Mutating an antibody against V-type ATP synthase subunit F

The target is archaeal V-type ATP synthase subunit F, whose residues appear without a prefix: MDIVVVGEENFTIGFRLAGVKRSIYAQYPEEYERALDGLLTDATAGIVIIPHHILHELSSSLRRRIEETTQPVVFPVGEKRNIDIKNQIIKVVGVDLWK

The starting antibody Fv has heavy (H:) and light (L:) chains, each numbered sequentially: VH: QVQLQESGPGLVKPSETLSLTCTVSGGSISEAGLSWGWIRQPPGKGLEWIGSILHTGRAFYNPSLKSRVTISVDTSKNQFSLKMNSMTAADTAVYYCARAEPHRLPDGTIKYVNAFDYWGQGTLVTVSS VL: QSALTQPPSVSGAPGQRVAISCTGSSANAVDGDPFHWYQQLPRTAPKLLIYGNKYRASGVPDRFSGSQSGTSASLVITGLQPEDEADYFCQSYDRSLRAPVFGTGTKVTVL

A model of the two together, with the target as the first chain:
Amino acid sequence: MDIVVVGEENFTIGFRLAGVKRSIYAQYPEEYERALDGLLTDATAGIVIIPHHILHELSSSLRRRIEETTQPVVFPVGEKRNIDIKNQIIKVVGVDLWK
Amino acid sequence: QVQLQESGPGLVKPSETLSLTCTVSGGSISEAGLSWGWIRQPPGKGLEWIGSILHTGRAFYNPSLKSRVTISVDTSKNQFSLKMNSMTAADTAVYYCARAEPHRLPDGTIKYVNAFDYWGQGTLVTVSS
Amino acid sequence: QSALTQPPSVSGAPGQRVAISCTGSSANAVDGDPFHWYQQLPRTAPKLLIYGNKYRASGVPDRFSGSQSGTSASLVITGLQPEDEADYFCQSYDRSLRAPVFGTGTKVTVL
């Protein structure tokens, strides 16, 4: 099961430096919609990390799929408040991605 | 491989509604990550993006046309369609359907961009009384 | 409301190099937004040449190359051939419209 980060370079680079190997560039709502729709049916995707701010740009049906899914787990992340989210990811993944 | 074909009337009266269908063959419209677009070109002029649709039914529109455009998809027929209300002479153009796919870079990163890699041959729509 | 600006025409003799510029305004061509290029032969649909600034589409000869600097992009054709006589369009994204936008188009004439 892979960890996948989706976003612009400034969002994804910190996760890539921390060891996340799978990245998807997306900037605009259509791009996020396409990427997330694909990842929700991807049997290899375990955790998907997205910027929190794009949630309200997604279609309501995609937001419901994201909230209800257990594989992949979709983690919305705010850039300044990553400490609690790190701990939540460690609990789900079982490893510290930042070490 | 993938082929796109526009179909619909070549002549539309002013104020009436244009209806075009794009039929996809050699590939599936339901493949995730693809974007299905309508682009037009007035004779002797440049290209204008009208809108795009995903297989889920989520559509995106050029803001200048949004009030009179509806794009829809029928995945069971492997087709997507354009309706444009209130046609005028300024809407006379060749109408293309097209596909955009994600691109894999050498480092493995995937970019979702609107680079249209397959186009239909286009259909001329004339708006004339 | 924005088109990317291209020169209306460029010309060159067979074997020469031509370059086509594509310039955005501050509203539509921002650092990081990729540029794409299309060739449109007479009476045909556009064909993707370059995507993501510099990547050639399948079957596109090495004599076509693309680059991006700031809010501008360039398509270069080296070793110009008679079959390269066509219209060329750039494409990028307009952040204010939240939509793809095309350039004004450039006719390449082979002398």

Every structure and effect described here is a computational prediction, and none has been tested in the lab.

1. Is H:L54->K an upgrade? Result: No, it is predicted to be a large downgrade from the starting design. In CDR-H2, H:L54 rests against E33 and R34 on a target helix. With lysine there, the antibody has no reliable modelled pose, so the new contacts are unknown. Lysine might seem a good partner for E33, but it also brings a positive charge close to R34. A plausible reading is that this spot suits a nonpolar side chain lying along the carbon stems of both residues.

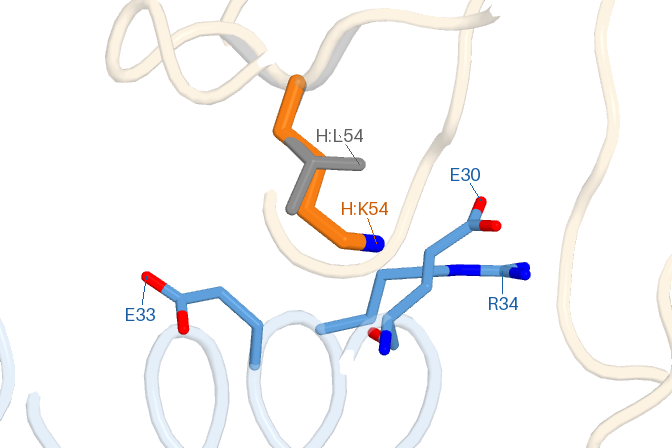
H:L54->K laid onto the earlier design's pose near E30, E33 and R34, with the old side chain gray, the new one orange and target residues blue. In every panel, a dashed line is a polar contact in that particular model; the text counts only contacts that most of the models share.

2. How does the H:F60->L variant compare with the running best in affinity? Result: It is predicted to fall far short. The ring of H:F60, in CDR-H2, covers P29 and E30, whereas leucine reaches only E30. H:S35 also loses its hydrogen bond to E30, and H:R58 loses touch with E57 and S59. CDR-H3 gains some packing on S23 and Y25, apparently too little to compensate. Aromatic rings stack well on proline, so the broad, flat shape probably matters beyond hydrophobicity alone.

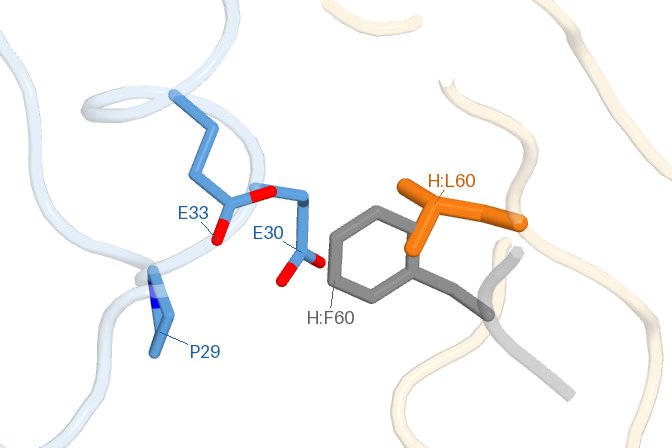
H:F60->L, shown with target residues P29, E30 and E33.

3. Does H:Y112->N damage the interface? Result: Yes, predicted binding suffers badly. H:Y112, in CDR-H3, lies against I24 on a target strand and E31, R34 and A35 on the helix. Asparagine keeps only E31, touching it and hydrogen bonding to its backbone. Elsewhere, H:A32 meets D37 and H:N114 bonds to R34, but these additions do not rescue the variant. A small polar side chain seems unable to replace a ring that spans strand and helix.

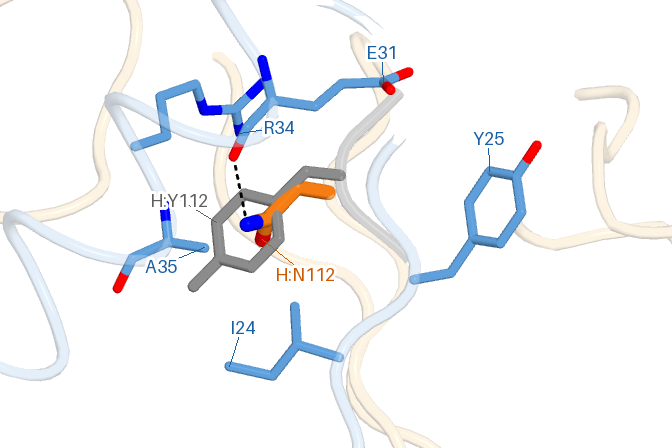
H:Y112->N, shown with target residues I24, Y25, E31, R34 and A35.

4. What happens to binding with H:S35->T? Result: Predicted binding stays about where it was. In CDR-H1, H:S35 hydrogen bonds to E30 and sits against R34, and threonine does both as well. H:N114 adds a bond to R34 and L:D33 settles against Y28, with no clear benefit. The hydroxyl is preserved and the extra methyl group appears to fit. The running best keeps serine.

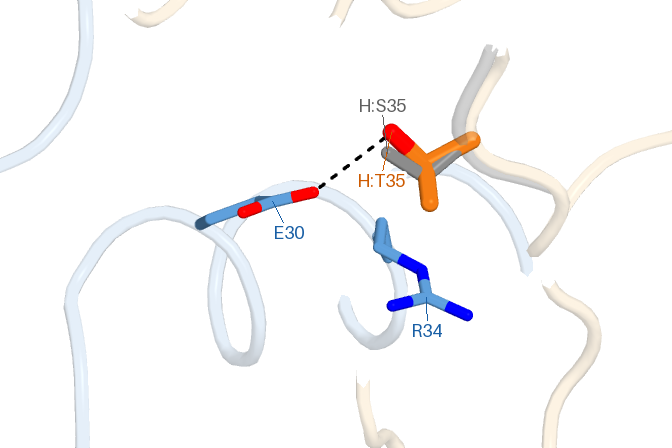
H:S35->T, shown with target residues E30 and R34.

5. How does H:Y112->S alter the interaction? Result: The modelled interaction is greatly diminished. Serine touches E31 and bonds to its backbone, and its own main chain pairs with that of Y25. However, it gives up the tyrosine's contacts with I24, R34 and A35. Although H:I110 now leans on I24, hydrogen bonds from H:T109 to S23 and from H:N114 to E30 disappear. As with asparagine, new polar contacts seem a poor trade for the ring's packing.

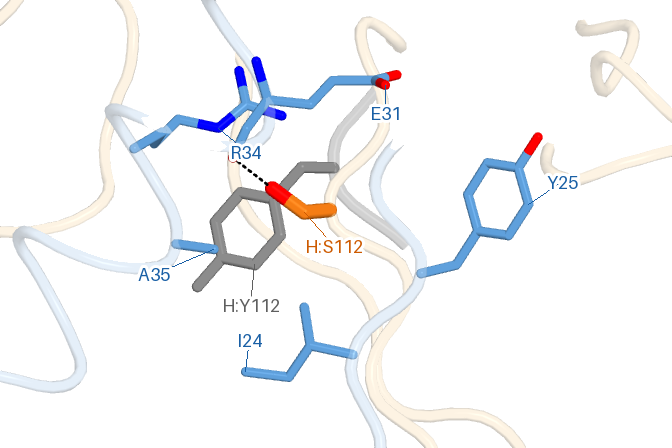
H:Y112->S, shown with target residues I24, Y25, E31, R34 and A35.

6. Is H:H55->R an upgrade? Result: Yes, it is a predicted upgrade. The CDR-H2 histidine makes a hydrogen bond to D37, farther along the target helix. Arginine forms a salt bridge with D37 and hydrogen bonds to both its backbone and T41. Packing also appears between H:T56 and D37, H:L105 and Y25, and H:T109 and S23. Arginine is longer and more dependably charged than histidine, which likely suits this acidic site. The variant becomes the running best.

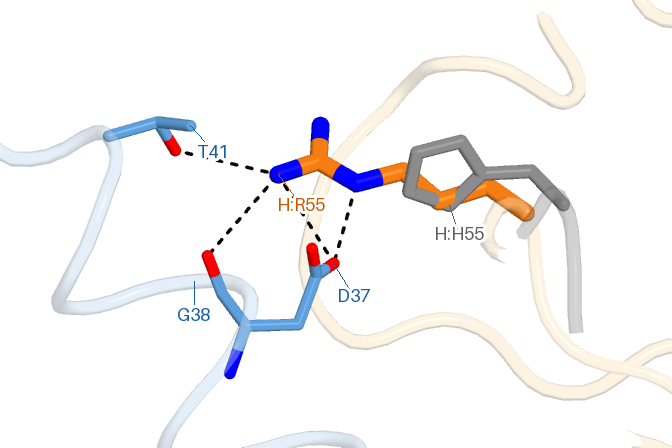
H:H55->R, shown with target residues D37, G38 and T41.

7. How does H:Y112->R compare with the running best in affinity? Result: Its predicted affinity falls well below that reference. Where tyrosine touches I24, E31, R34 and A35, arginine finds no lasting partner. H:G33 and H:S35 also lose their hold on R34, and H:L105 leaves Y25. Arginine is large, but it is flexible and its charge may be unwelcome beside R34. Taken with asparagine and serine, this suggests that the site needs the ring's flat, largely nonpolar surface.

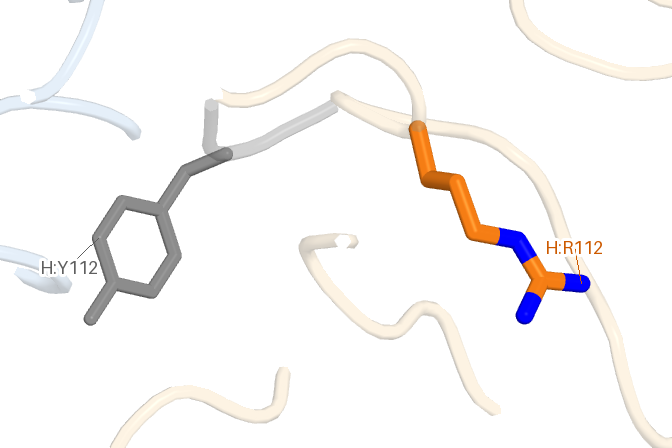
H:Y112->R, with the old binder laid onto the new pose and no target residue near enough to draw.

8. Does L:R98->G damage the interface? Result: No, binding is expected to hold at about the same level. In the running best, this CDR-L3 arginine touches P29 and forms a salt bridge with E57, and glycine does neither. Meanwhile H:L54 gains contact with E30, the H:A100 backbone bonds to R34, and L:D33 trades its packing on Y28 for a bond to Q27. Either these shifts compensate or the salt bridge contributes little. The mutation is not kept.

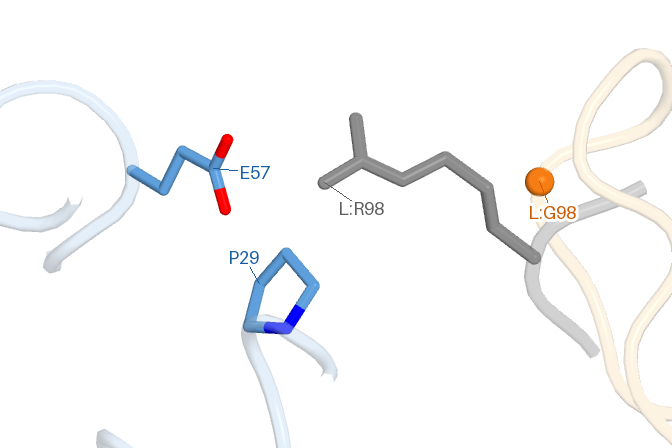
L:R98->G, shown with target residues P29 and E57.

9. What happens to binding with H:L105->Q? Result: It stays put in the prediction. H:L105, in CDR-H3, leans on Y25 of the target strand. The more polar glutamine makes no persistent contact, and H:T109 also stops packing on Y25. Since losing both changes so little, this packing is probably a minor part of the interface. Leucine stays in the running best.

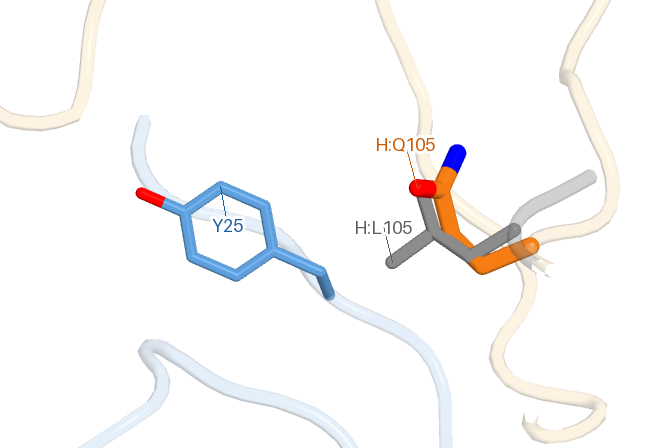
H:L105->Q, shown with target residue Y25.

10. How does L:D33->S alter the interaction? Result: The modelled interaction is enhanced. In CDR-L1, aspartate hydrogen bonds to Y28 and packs against it, on the target loop just before the helix. Serine keeps only the hydrogen bond, while the backbone of neighboring L:G32 gains one to Q27. H:N114 loses its bond to E30, and L:R98 slips off P29. These contacts alone do not clearly explain the gain, though removing a negative charge may help on a face bearing E30 and E31. The mutation joins H:H55->R in the running best.

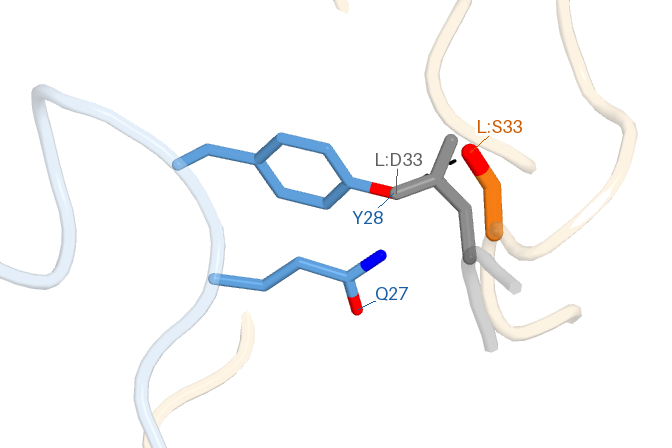
L:D33->S, with the old binder laid onto the new pose, shown with target residues Q27 and Y28.

11. Is L:R98->W an upgrade? Result: No, the prediction makes it more of a sidegrade. Tryptophan gives up the arginine's salt bridge with E57 and rests on P29 instead, while H:N114 picks up a hydrogen bond to E31. With both tiny glycine and bulky tryptophan tolerated, this position appears to demand neither a particular size nor a charge. Arginine remains.

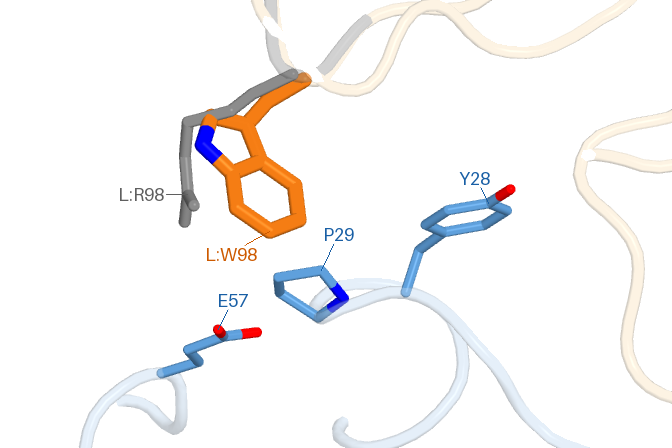
L:R98->W, shown with target residues Y28, P29 and E57.

12. How does H:L34->A compare with the running best in affinity? Result: It is predicted to match closely. This CDR-H1 leucine only grazes the target's R34, and so does alanine. Shortening the side chain probably costs little because it supplies so little of the contact surface. The mutation is not carried forward.

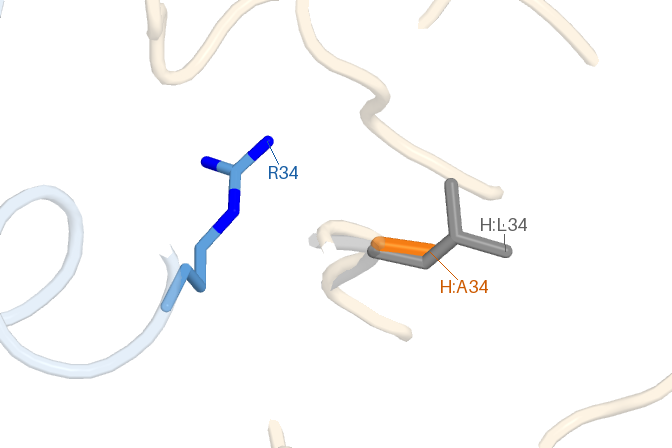
H:L34->A, shown with target residue R34.

13. Does H:E101->Q damage the interface? Result: No, predicted binding holds steady. Near the start of CDR-H3, both glutamate and glutamine have only a glancing contact with R34, and in the variant H:N114 regains its bond to E30. An acid near an arginine can look important, but these two form no modelled salt bridge, which may be why the charge is dispensable. The running best is unchanged.

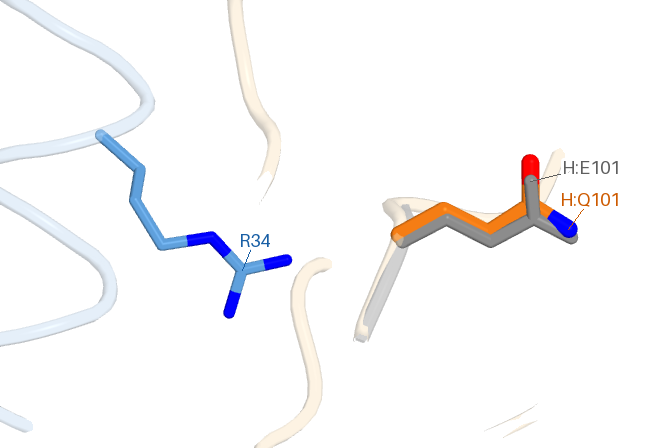
H:E101->Q, shown with target residue R34.

14. What happens to binding with H:L34->F? Result: Computed binding hardly moves. Phenylalanine, like leucine and alanine, only brushes R34, so the added ring brings no new packing on the target. Across these smaller and larger nonpolar side chains, size seems to matter little here. Leucine is retained.

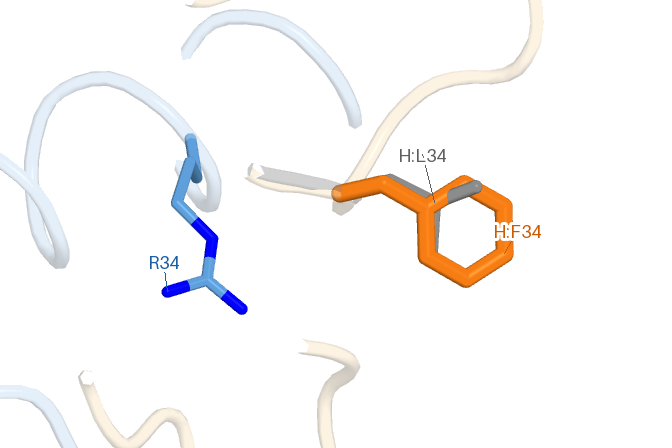
H:L34->F, shown with target residue R34.

15. How does H:P102->T alter the interaction? Result: The interaction is predicted to be severely diminished. This CDR-H3 proline makes only faint contact with R34, yet the threonine variant cannot be placed on the target with any confidence. Direct contacts do not account for that. Proline restricts the backbone, so it may hold the long loop in the shape that presents H:I110 and H:Y112 to the target. The running best keeps it.

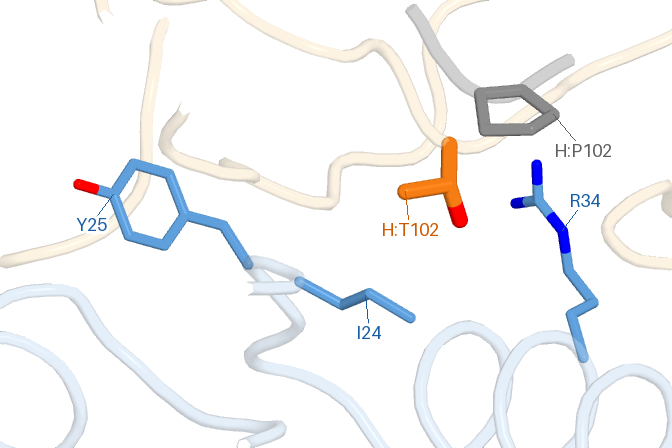
H:P102->T laid onto the earlier design's pose, shown with target residues I24, Y25 and R34.

16. Is H:R58->H an upgrade? Result: No, it is a predicted sidegrade. The CDR-H2 arginine lies against E33 and S59, forms a salt bridge with E33 and hydrogen bonds to the E57 backbone. Histidine preserves the packing but neither polar link. Those links may add little, as often happens when water competes for charged groups. The mutation is not adopted.

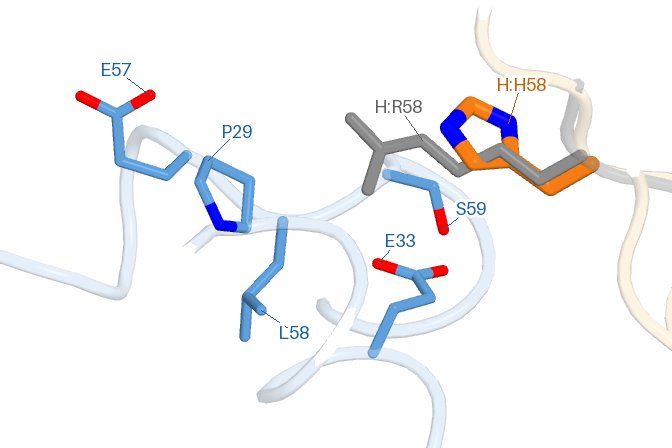
H:R58->H, shown with target residues P29, E33, E57, L58 and S59.

The best design overall carries H:H55->R and L:D33->S. It has a confidently modelled interface and is predicted to bind far better than the starting antibody.

Its sequence is: VH: QVQLQESGPGLVKPSETLSLTCTVSGGSISEAGLSWGWIRQPPGKGLEWIGSILRTGRAFYNPSLKSRVTISVDTSKNQFSLKMNSMTAADTAVYYCARAEPHRLPDGTIKYVNAFDYWGQGTLVTVSS VL: QSALTQPPSVSGAPGQRVAISCTGSSANAVDGSPFHWYQQLPRTAPKLLIYGNKYRASGVPDRFSGSQSGTSASLVITGLQPEDEADYFCQSYDRSLRAPVFGTGTKVTVL

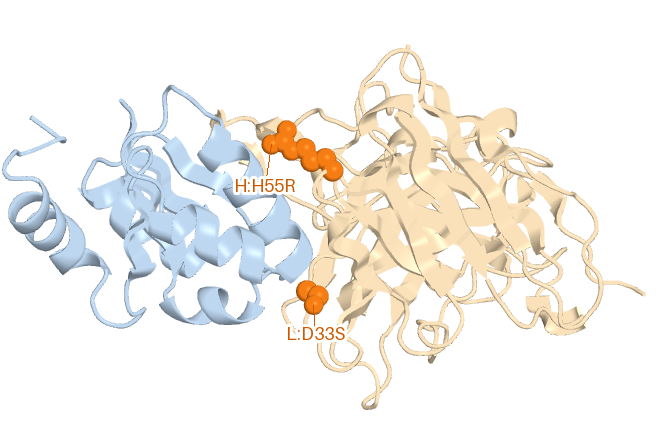
The whole final complex, with the target pale blue, the binder pale orange and the side chains that differ from the start as orange spheres.

What does this target want from a binder? The predictions favor close packing along the helix around R34, with an aromatic ring at H:112 reaching across to I24, another at H:60 covering P29 and E30, and a nonpolar leucine at H:54 against E33 and R34. They also favor proline at H:102, probably to shape CDR-H3, whose backbone pairs with the target strand at S23 and Y25. Around that core, they prefer arginine at H:55 for a salt bridge with D37, and a small, neutral serine at L:33 to hydrogen bond with Y28. Either serine or threonine at H:35 supplies a hydroxyl for E30.

The substitutions tried at H:34, H:58, H:101, H:105 and L:98 make little predicted difference, even when they remove a salt bridge. The changes to avoid, by these predictions, are small polar or positively charged replacements for H:Y112, leucine in place of the H:F60 ring, lysine at H:54, and threonine in place of H:P102.